# Side-chain replacements in a nanobody against an ABC transporter domain-containing protein

The nanobody covered a surface of helices and loops on an ABC transporter domain-containing protein, where exposed hydrophobic side chains lay beside an acidic patch. All structures and binding effects described here came from computation, not measurement.

Target sequence: MSIITLEAVGFQPYGTPILQEISFTVPKGAYLAISGPSGGGKSTLLKLIATLLTPTTGEINFQGKSQSAYPVTEYRRQVSYCFQQPQLFGETVEDNLRFPFEIRQEEFKLEKVRELLRQVDLPERFLDKSILELSGGERQRVALIRNLVFLPQVLLLDEVTVGLDEESKQIVQALIRQVHSQGVTILQVSHDEEDLRQAKGEIKIEGGRLVHESISGQ

Starting nanobody: EVQLVESGGGVVQPGGSLRLSCAASGSSVILYFMYWYRQAAGIERELIATIAYSGRAKYVDSVKGRFTISRDNSENTMYLQMNSLRAEDTGLYYCAAVSVDMGLPSDYWGQGTLVTVSS

The two are predicted to dock like this:
Amino acid sequence: MSIITLEAVGFQPYGTPILQEISFTVPKGAYLAISGPSGGGKSTLLKLIATLLTPTTGEINFQGKSQSAYPVTEYRRQVSYCFQQPQLFGETVEDNLRFPFEIRQEEFKLEKVRELLRQVDLPERFLDKSILELSGGERQRVALIRNLVFLPQVLLLDEVTVGLDEESKQIVQALIRQVHSQGVTILQVSHDEEDLRQAKGEIKIEGGRLVHESISGQ
Amino acid sequence: EVQLVESGGGVVQPGGSLRLSCAASGSSVILYFMYWYRQAAGIERELIATIAYSGRAKYVDSVKGRFTISRDNSENTMYLQMNSLRAEDTGLYYCAAVSVDMGLPSDYWGQGTLVTVSS
Repeated sequence: MSIITLEAVGFQPYGTPILQEISFTVPKGAYLAISGPSGGGKSTLLKLIATLLTPTTGEINFQGKSQSAYPVTEYRRQVSYCFQQPQLFGETVEDNLRFPFEIRQEEFKLEKVRELLRQVDLPERFLDKSILELSGGERQRVALIRNLVFLPQVLLLDEVTVGLDEESKQIVQALIRQVHSQGVTILQVSHDEEDLRQAKGEIKIEGGRLVHESISGQ
Repeated sequence: EVQLVESGGGVVQPGGSLRLSCAASGSSVILYFMYWYRQAAGIERELIATIAYSGRAKYVDSVKGRFTISRDNSENTMYLQMNSLRAEDTGLYYCAAVSVDMGLPSDYWGQGTLVTVSS
């Protein structure tokens, strides 16, 4: 069963096309690497799937319906995007981890949040810490678990391990494996060899075009 | 585009009360955090109260117990009830807000409303 389908997707907001004629399907529960040279359109592809950008041509479907047929907030709760350079808001880590509960009008579940902090090797006392005092690696891990407080159906990862030391990278990779094992469909842009090996399939983008596709099986 | 407009400022005697309003217009995005800042002459703006979309509020110590922040999400309006006003509460009061869209925050500021506490 496919969860995401791209049909002849193009993106040309200016003069030069960034993506052209991108067609592929994503099986539910897949873990696909989006690979290829820098500047080839990989992050643009993820942003189109996330509704951060709108295709200039073609169509993207989620669960058999056009992405444009969903209310934007409903779509983005199910198809979640993690930035390479995330931004935090409010004053504290807690402000950021309360956000997913508060926009859903649900009670803050402290024990759930503490478990997520442990999974990314951050102390539980971090909740009170000012976001201005976080390292880049700590900021990345807080932003990542913010997206995982409520598991999405599709997780889009845009170079989320870049700039992490080896220990932090392994922690994030283990979390991603755990999220995938829970049935979440993952598309990940990365140049890191371990990230690429962790994926079960590959979509290679070069010069704005799909040049190779391997969806599982090996 | 979000626009924030403050109202309700004025001159009041010490011990008096004022209620400030901040109306947001021109947007369908959720303003997750809304803030009141104040600025006395010659001093940097200071955050005095924060309210999340859920109504969860925070205050700095100098106004805790005297000021109450609230919001009406159906009217896209935030309020600051200021009681037991003191001379040091004099200043320009600014509304600010943060929207979060797709995990990206955007900041908005109003132009301010003047509060003067004097005999």

Residues are numbered sequentially along each chain. In the binder's CDR1, Y32 lay against target F89 and F99 and hydrogen-bonded to E102. CDR2 faced target D95 and E102, while CDR3 reached from target F89 to L52 and R76.

## The aromatic contacts of CDR1 and CDR3

Relative to the starting design, F33Y/L104E made the nanobody a poorer predicted binder. Binder F33 had rested on target F89, G90 and D95, and binder L104 on target F83. No reliable pose emerged, but a carboxylate would plausibly suit that aromatic ring less well than leucine.

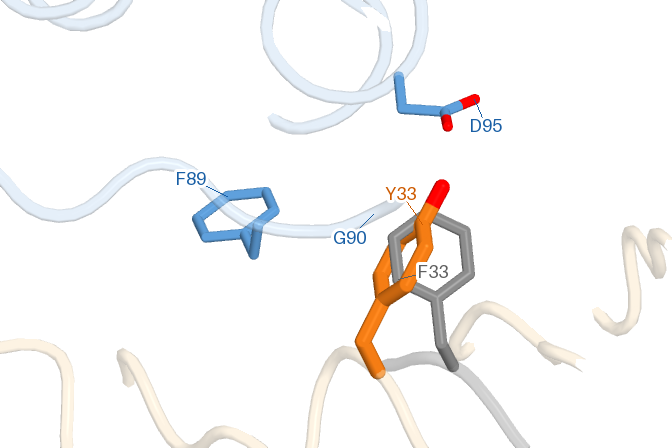
Binder replacement F33Y, with the old side chain gray, the new one orange, and target F89, G90 and D95 blue. Dashes in these pictures mark polar contacts in a single prediction; the description keeps to bonds found in a majority of the models.

The binder was altered by M102F/L104Y, and its modelled grip loosened. Binder F102 kept methionine's contacts with target L52 and R76 and added A50 and Y81, while binder Y104 reached target Q87 as well as F83. Elsewhere, binder R56 stopped packing against target R98. The contacts did not clearly explain the decline.

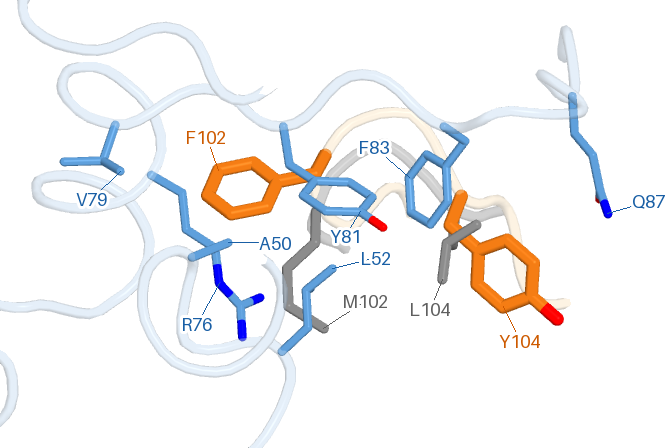
M102F/L104Y beside target A50, L52, R76, Y81, F83 and Q87.

Introducing Y32F/Y53P gave much looser predicted binding, with no dependable pose. Phenylalanine lacked the hydroxyl that binder Y32 could offer target E102. Binder Y53 had only grazed target E102 and Q105, but proline may have distorted CDR2.

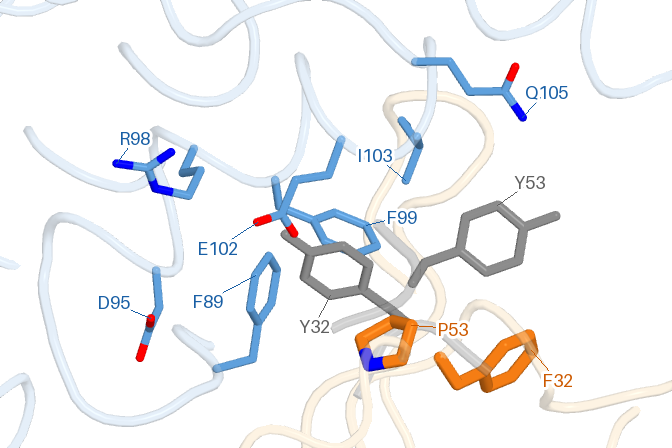
Y32F/Y53P with target F89, F99, E102 and Q105.

Against the best design so far, still the starting sequence, G103L/P105Q was predicted to disfavor complex formation. Binder G103 had skimmed target Q87 and R146, and binder P105 had leaned on target Q87. The new pose was uncertain; losing both a flexible glycine and a rigid proline may have reshaped CDR3.

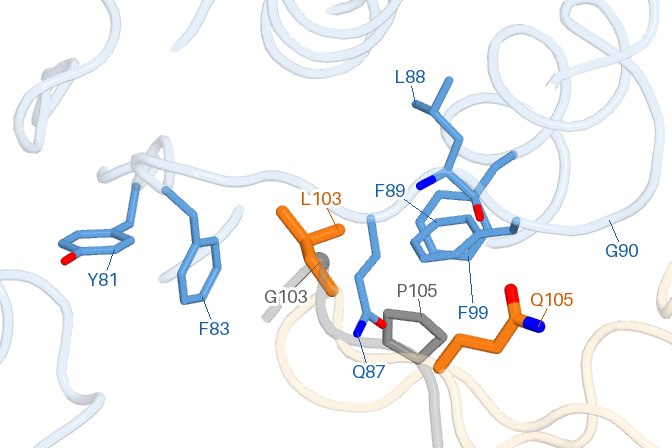
G103L/P105Q near target Y81, F83, Q87 and F89.

## The acidic patch and its hydrophobic neighbors

The F33H/R56H change greatly hurt predicted binding and left the complex unresolved. Binder R56 had formed salt bridges with target D95 and E102 while lying against the like-charged R98. Histidine, shorter and mostly neutral, probably could not sustain those bridges, and it also made binder position 33 more polar.

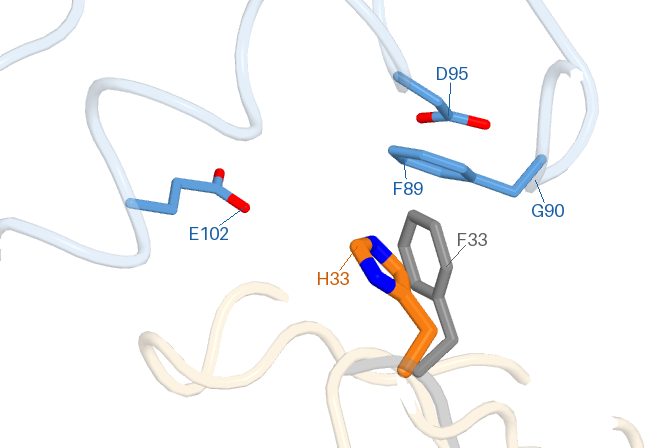
F33H laid onto the earlier design's pose, with target F89, G90, D95 and E102.

Compared with the best design so far, Y32N/V100I yielded a far poorer binder in the model. Binder Y32 and V100 had both contacted target F89 and F99. No convincing pose remained. Asparagine removed an aromatic ring from this cluster, and isoleucine may have crowded it.

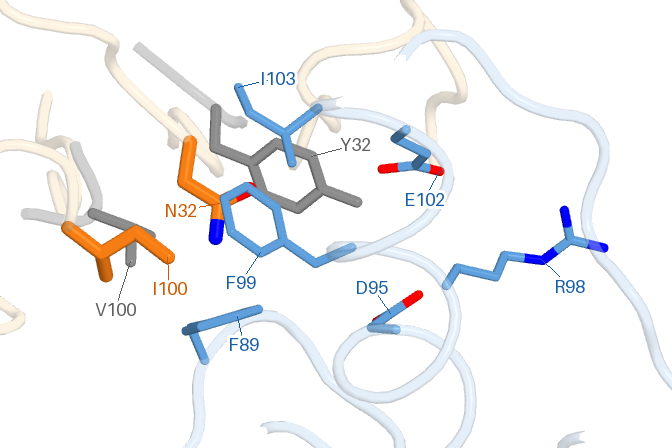
Y32N/V100I facing target F89, F99 and E102.

With S54G/P105L, the binder's computed hold weakened. Binder G54 traded serine's packing against target E102 for a backbone hydrogen bond. Binder L105 kept contact with target Q87, added a backbone hydrogen bond to it and reached F89, while binder M102 gained target A50. These gains left the decline unexplained, although glycine may have made CDR2 too mobile.

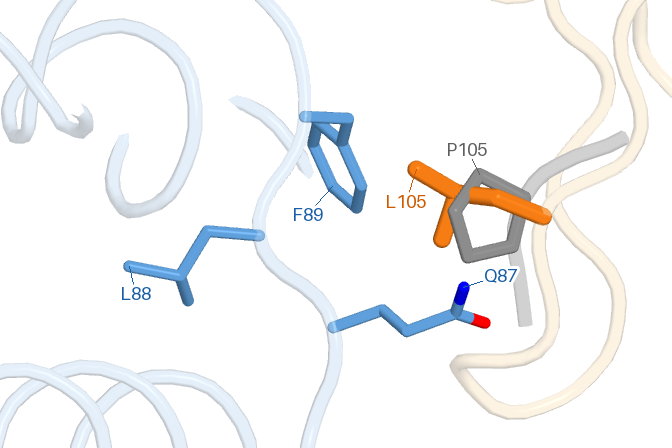
P105L alongside target Q87, L88 and F89.

When K58H/L104G was introduced, much looser binding was predicted, and the binder could not be placed reliably. The replacements removed the lysine paired with target D95 and the leucine covering target F83. Either loss could have been responsible.

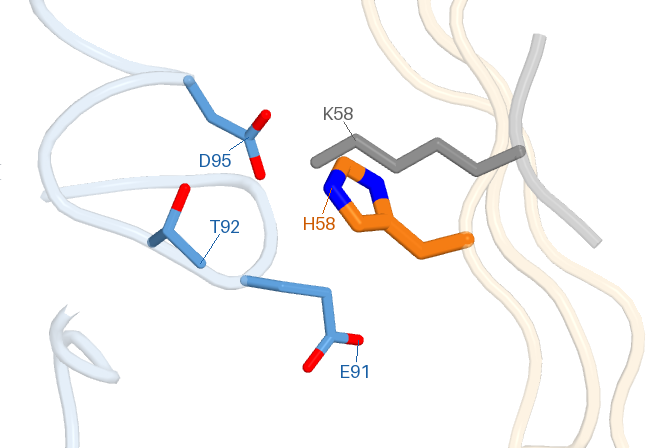
K58H near target E91, T92 and D95.

Relative to the best design so far, F33D/G103L seemed in the model to disfavor complex formation strongly. No trustworthy pose was obtained. Aspartate would have brought negative charge close to target D95, and leucine may have constrained CDR3 where glycine had allowed it to turn.

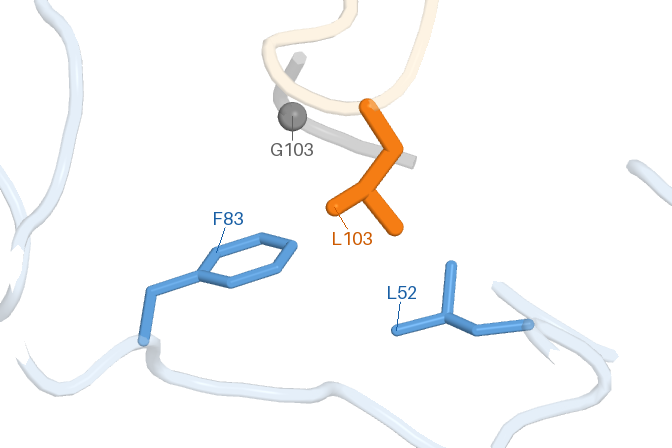
G103L superimposed on the earlier design's pose, with target L52 and F83.

The Y32N/L104F change severely impaired computed binding and left the pose in doubt. Phenylalanine could in principle have preserved leucine's hydrophobic contact with target F83. Asparagine, however, was probably too small and polar to cover target F89 and F99 as tyrosine had.

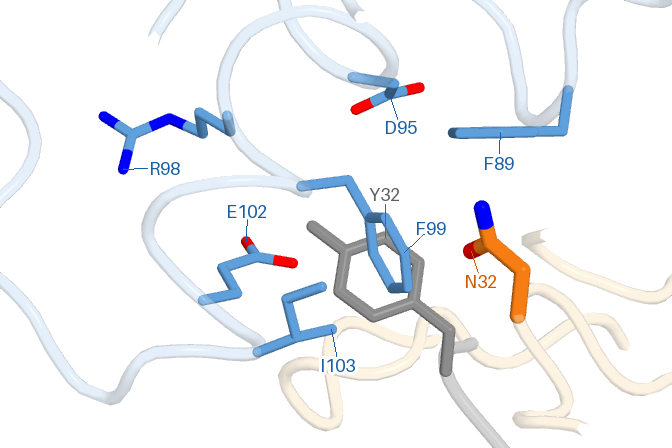
Y32N among target F89, D95, F99 and E102.

Against the unchanged starting design, F33M/M102L made a much poorer predicted binder, without a settled pose. Binder position 33 lost its ring beside target F89, and a branched side chain replaced the methionine lying along target L52 and R76. Both replacements were hydrophobic, suggesting that shape also mattered.

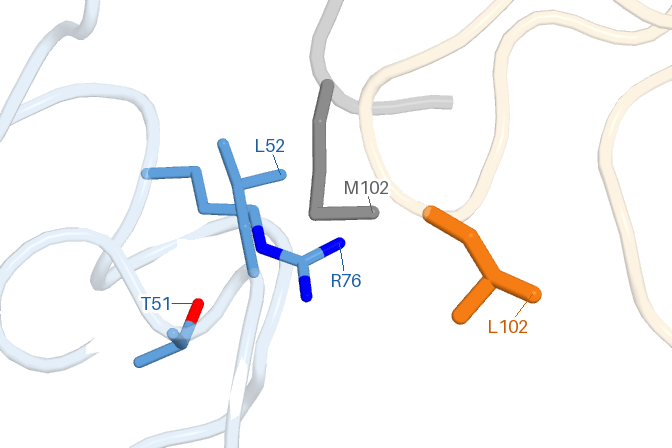
M102L placed on the earlier design's pose, with target T51, L52 and R76.

## The helix around target E102

The binder was altered by Y53I/D107Y, which tightened its predicted grip. Binder I53 packed against target E102, which tyrosine had only brushed. Binder Y107 lightly touched target L88 and F89, whereas aspartate had made no lasting contact, and binder F33 lost its packing with target F89. Closer packing or removal of a negative charge near an acidic surface may have helped. Both replacements were carried forward.

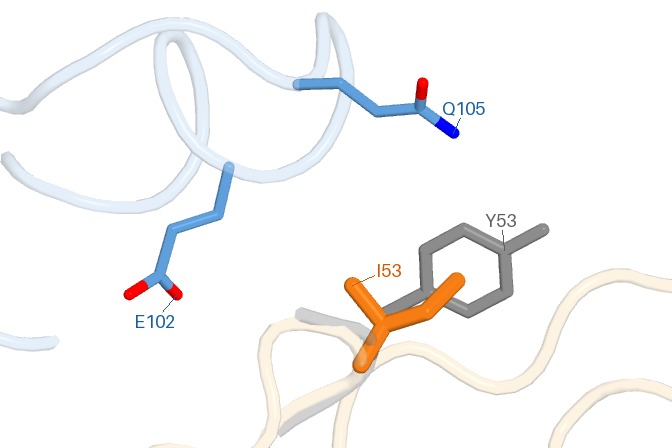
Y53I next to target E102 and Q105.

Adding Y32L/G103N to this design led to much looser computed binding and no credible pose. Besides its aromatic packing, binder Y32 had hydrogen-bonded to target E102 and the backbone of F99, which a leucine side chain could not do. Asparagine may also have restricted the loop near target Q87 and R146.

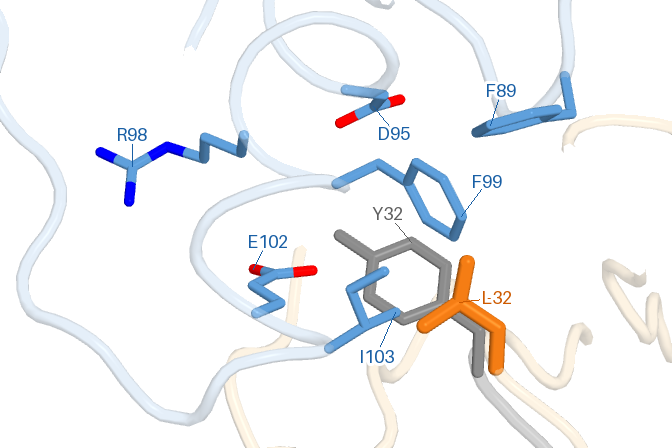
Y32L with target F89, F99 and E102.

Relative to the best design so far, F33Y/S54G was expected to disfavor complex formation markedly. Binder Y33 contacted target F89 in place of G90 and D95. Binder G54 made no stable contact, whereas serine had both packed against and hydrogen-bonded to target E102. Either shift could have contributed.

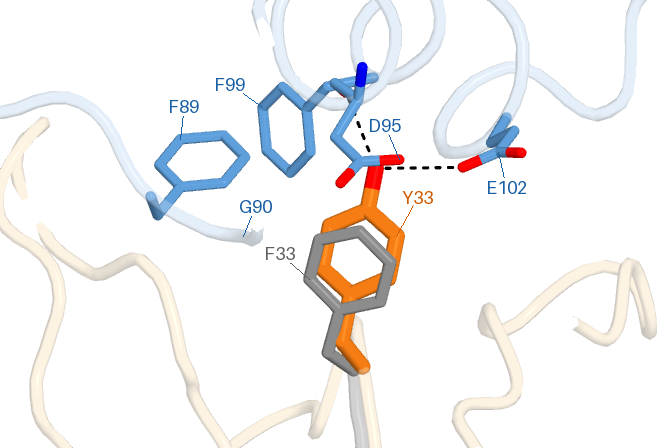
F33Y beside target F89, G90, D95, F99 and E102.

## Target D95 and the adjoining loop

The F33T/K58N change hurt predicted binding substantially, and no clear pose was found. Binder F33 had rested on target G90 and D95, with binder K58 forming a salt bridge to the latter. Neutral asparagine could not replace that charge, and threonine may have been too short to pack there.

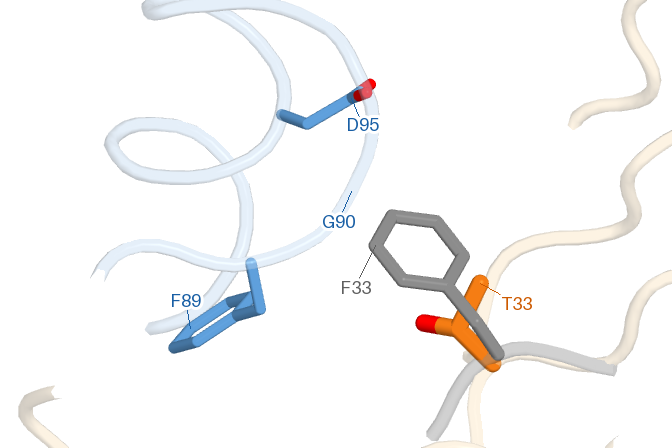
F33T overlaid on the earlier design's pose, with target F89, G90 and D95.

Compared with the best design so far, F33L/K58R made the nanobody a far better predicted binder. Binder R58 bridged target E91 as well as D95, probably through its broad guanidinium group, while binder L33 kept target D95 but released G90. Binder T50 gained a hydrogen bond to target E91, and binder Y32 one to the backbone of target D95; binder M102 lost contact with target Y81. The richer polar network plausibly explained the gain, although neither replacement was tested alone. Both were retained.

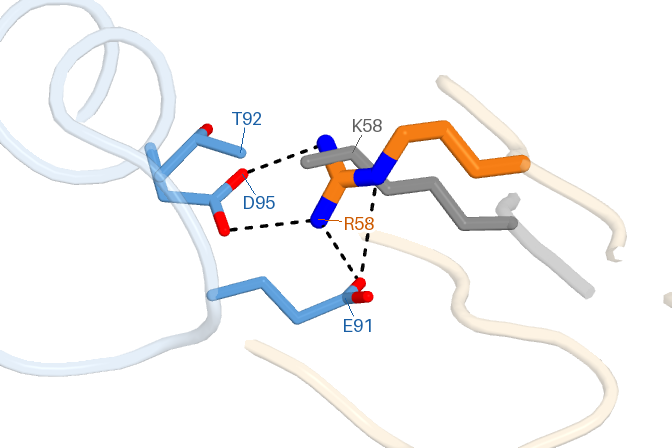
K58R facing target E91, T92 and D95.

After V98I/G103R, the binder's modelled grip loosened sharply. Binder position 98 shifted its faint contact from target F89 to G90, and binder Y35 gained packing against target E91. Where glycine had skirted target Q87 and R146, binder R103 merely grazed target R76, S80, Y81, F83 and N147. Arginine may have cost loop flexibility without finding a firm partner.

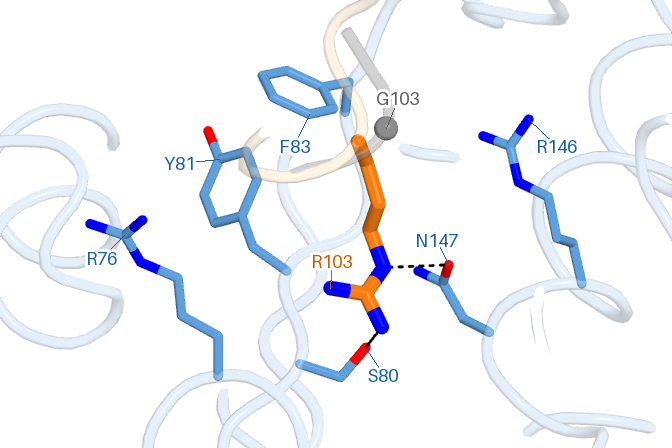
G103R among target R76, S80, Y81, F83, R146 and N147.

## The interface as a whole

The best design overall carried F33L/Y53I/K58R/D107Y. It had a confidently modelled interface and was predicted to bind far better than the starting nanobody.

Final nanobody: EVQLVESGGGVVQPGGSLRLSCAASGSSVILYLMYWYRQAAGIERELIATIAISGRARYVDSVKGRFTISRDNSENTMYLQMNSLRAEDTGLYYCAAVSVDMGLPSYYWGQGTLVTVSS

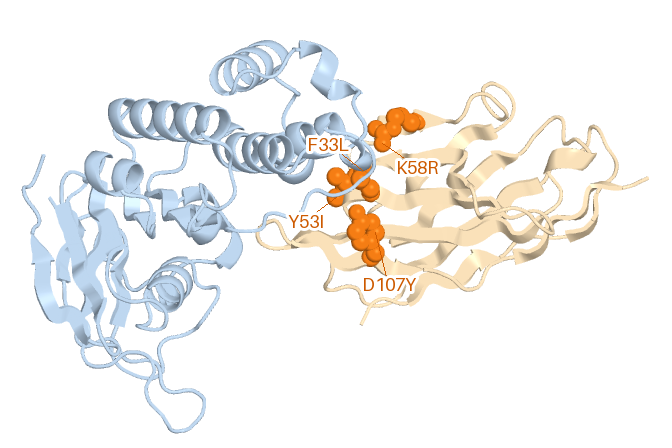
The final complex, with the target pale blue, the binder pale orange and the side chains of F33L/Y53I/K58R/D107Y as orange spheres.

The predictions favored a binder that covered the target's exposed phenylalanines and met its acidic patch with positive charges and hydrogen-bond donors. Binder Y32 served both roles, sharing target F89 and F99 with binder V100. Arginines at binder positions 56 and 58 together engaged target E91, D95 and E102, supported by the binder's small hydroxyl residues T50 and S54 and aliphatic L33 and I53. In CDR3, the favored arrangement paired binder D101 with target R76, M102 with target L52, L104 with target F83, P105 with target Q87 and F89, and Y107 with the backbone of target G90.

The predictions disfavored designs that replaced binder Y32, S54 or G103, removed the positive charge at 56 or 58, put polar or acidic residues at 33, or altered M102, L104 or P105. Because replacements were always paired, these preferences remained inferences. Overall, the predictions favored complementary charge and preserved loop shape over added bulk.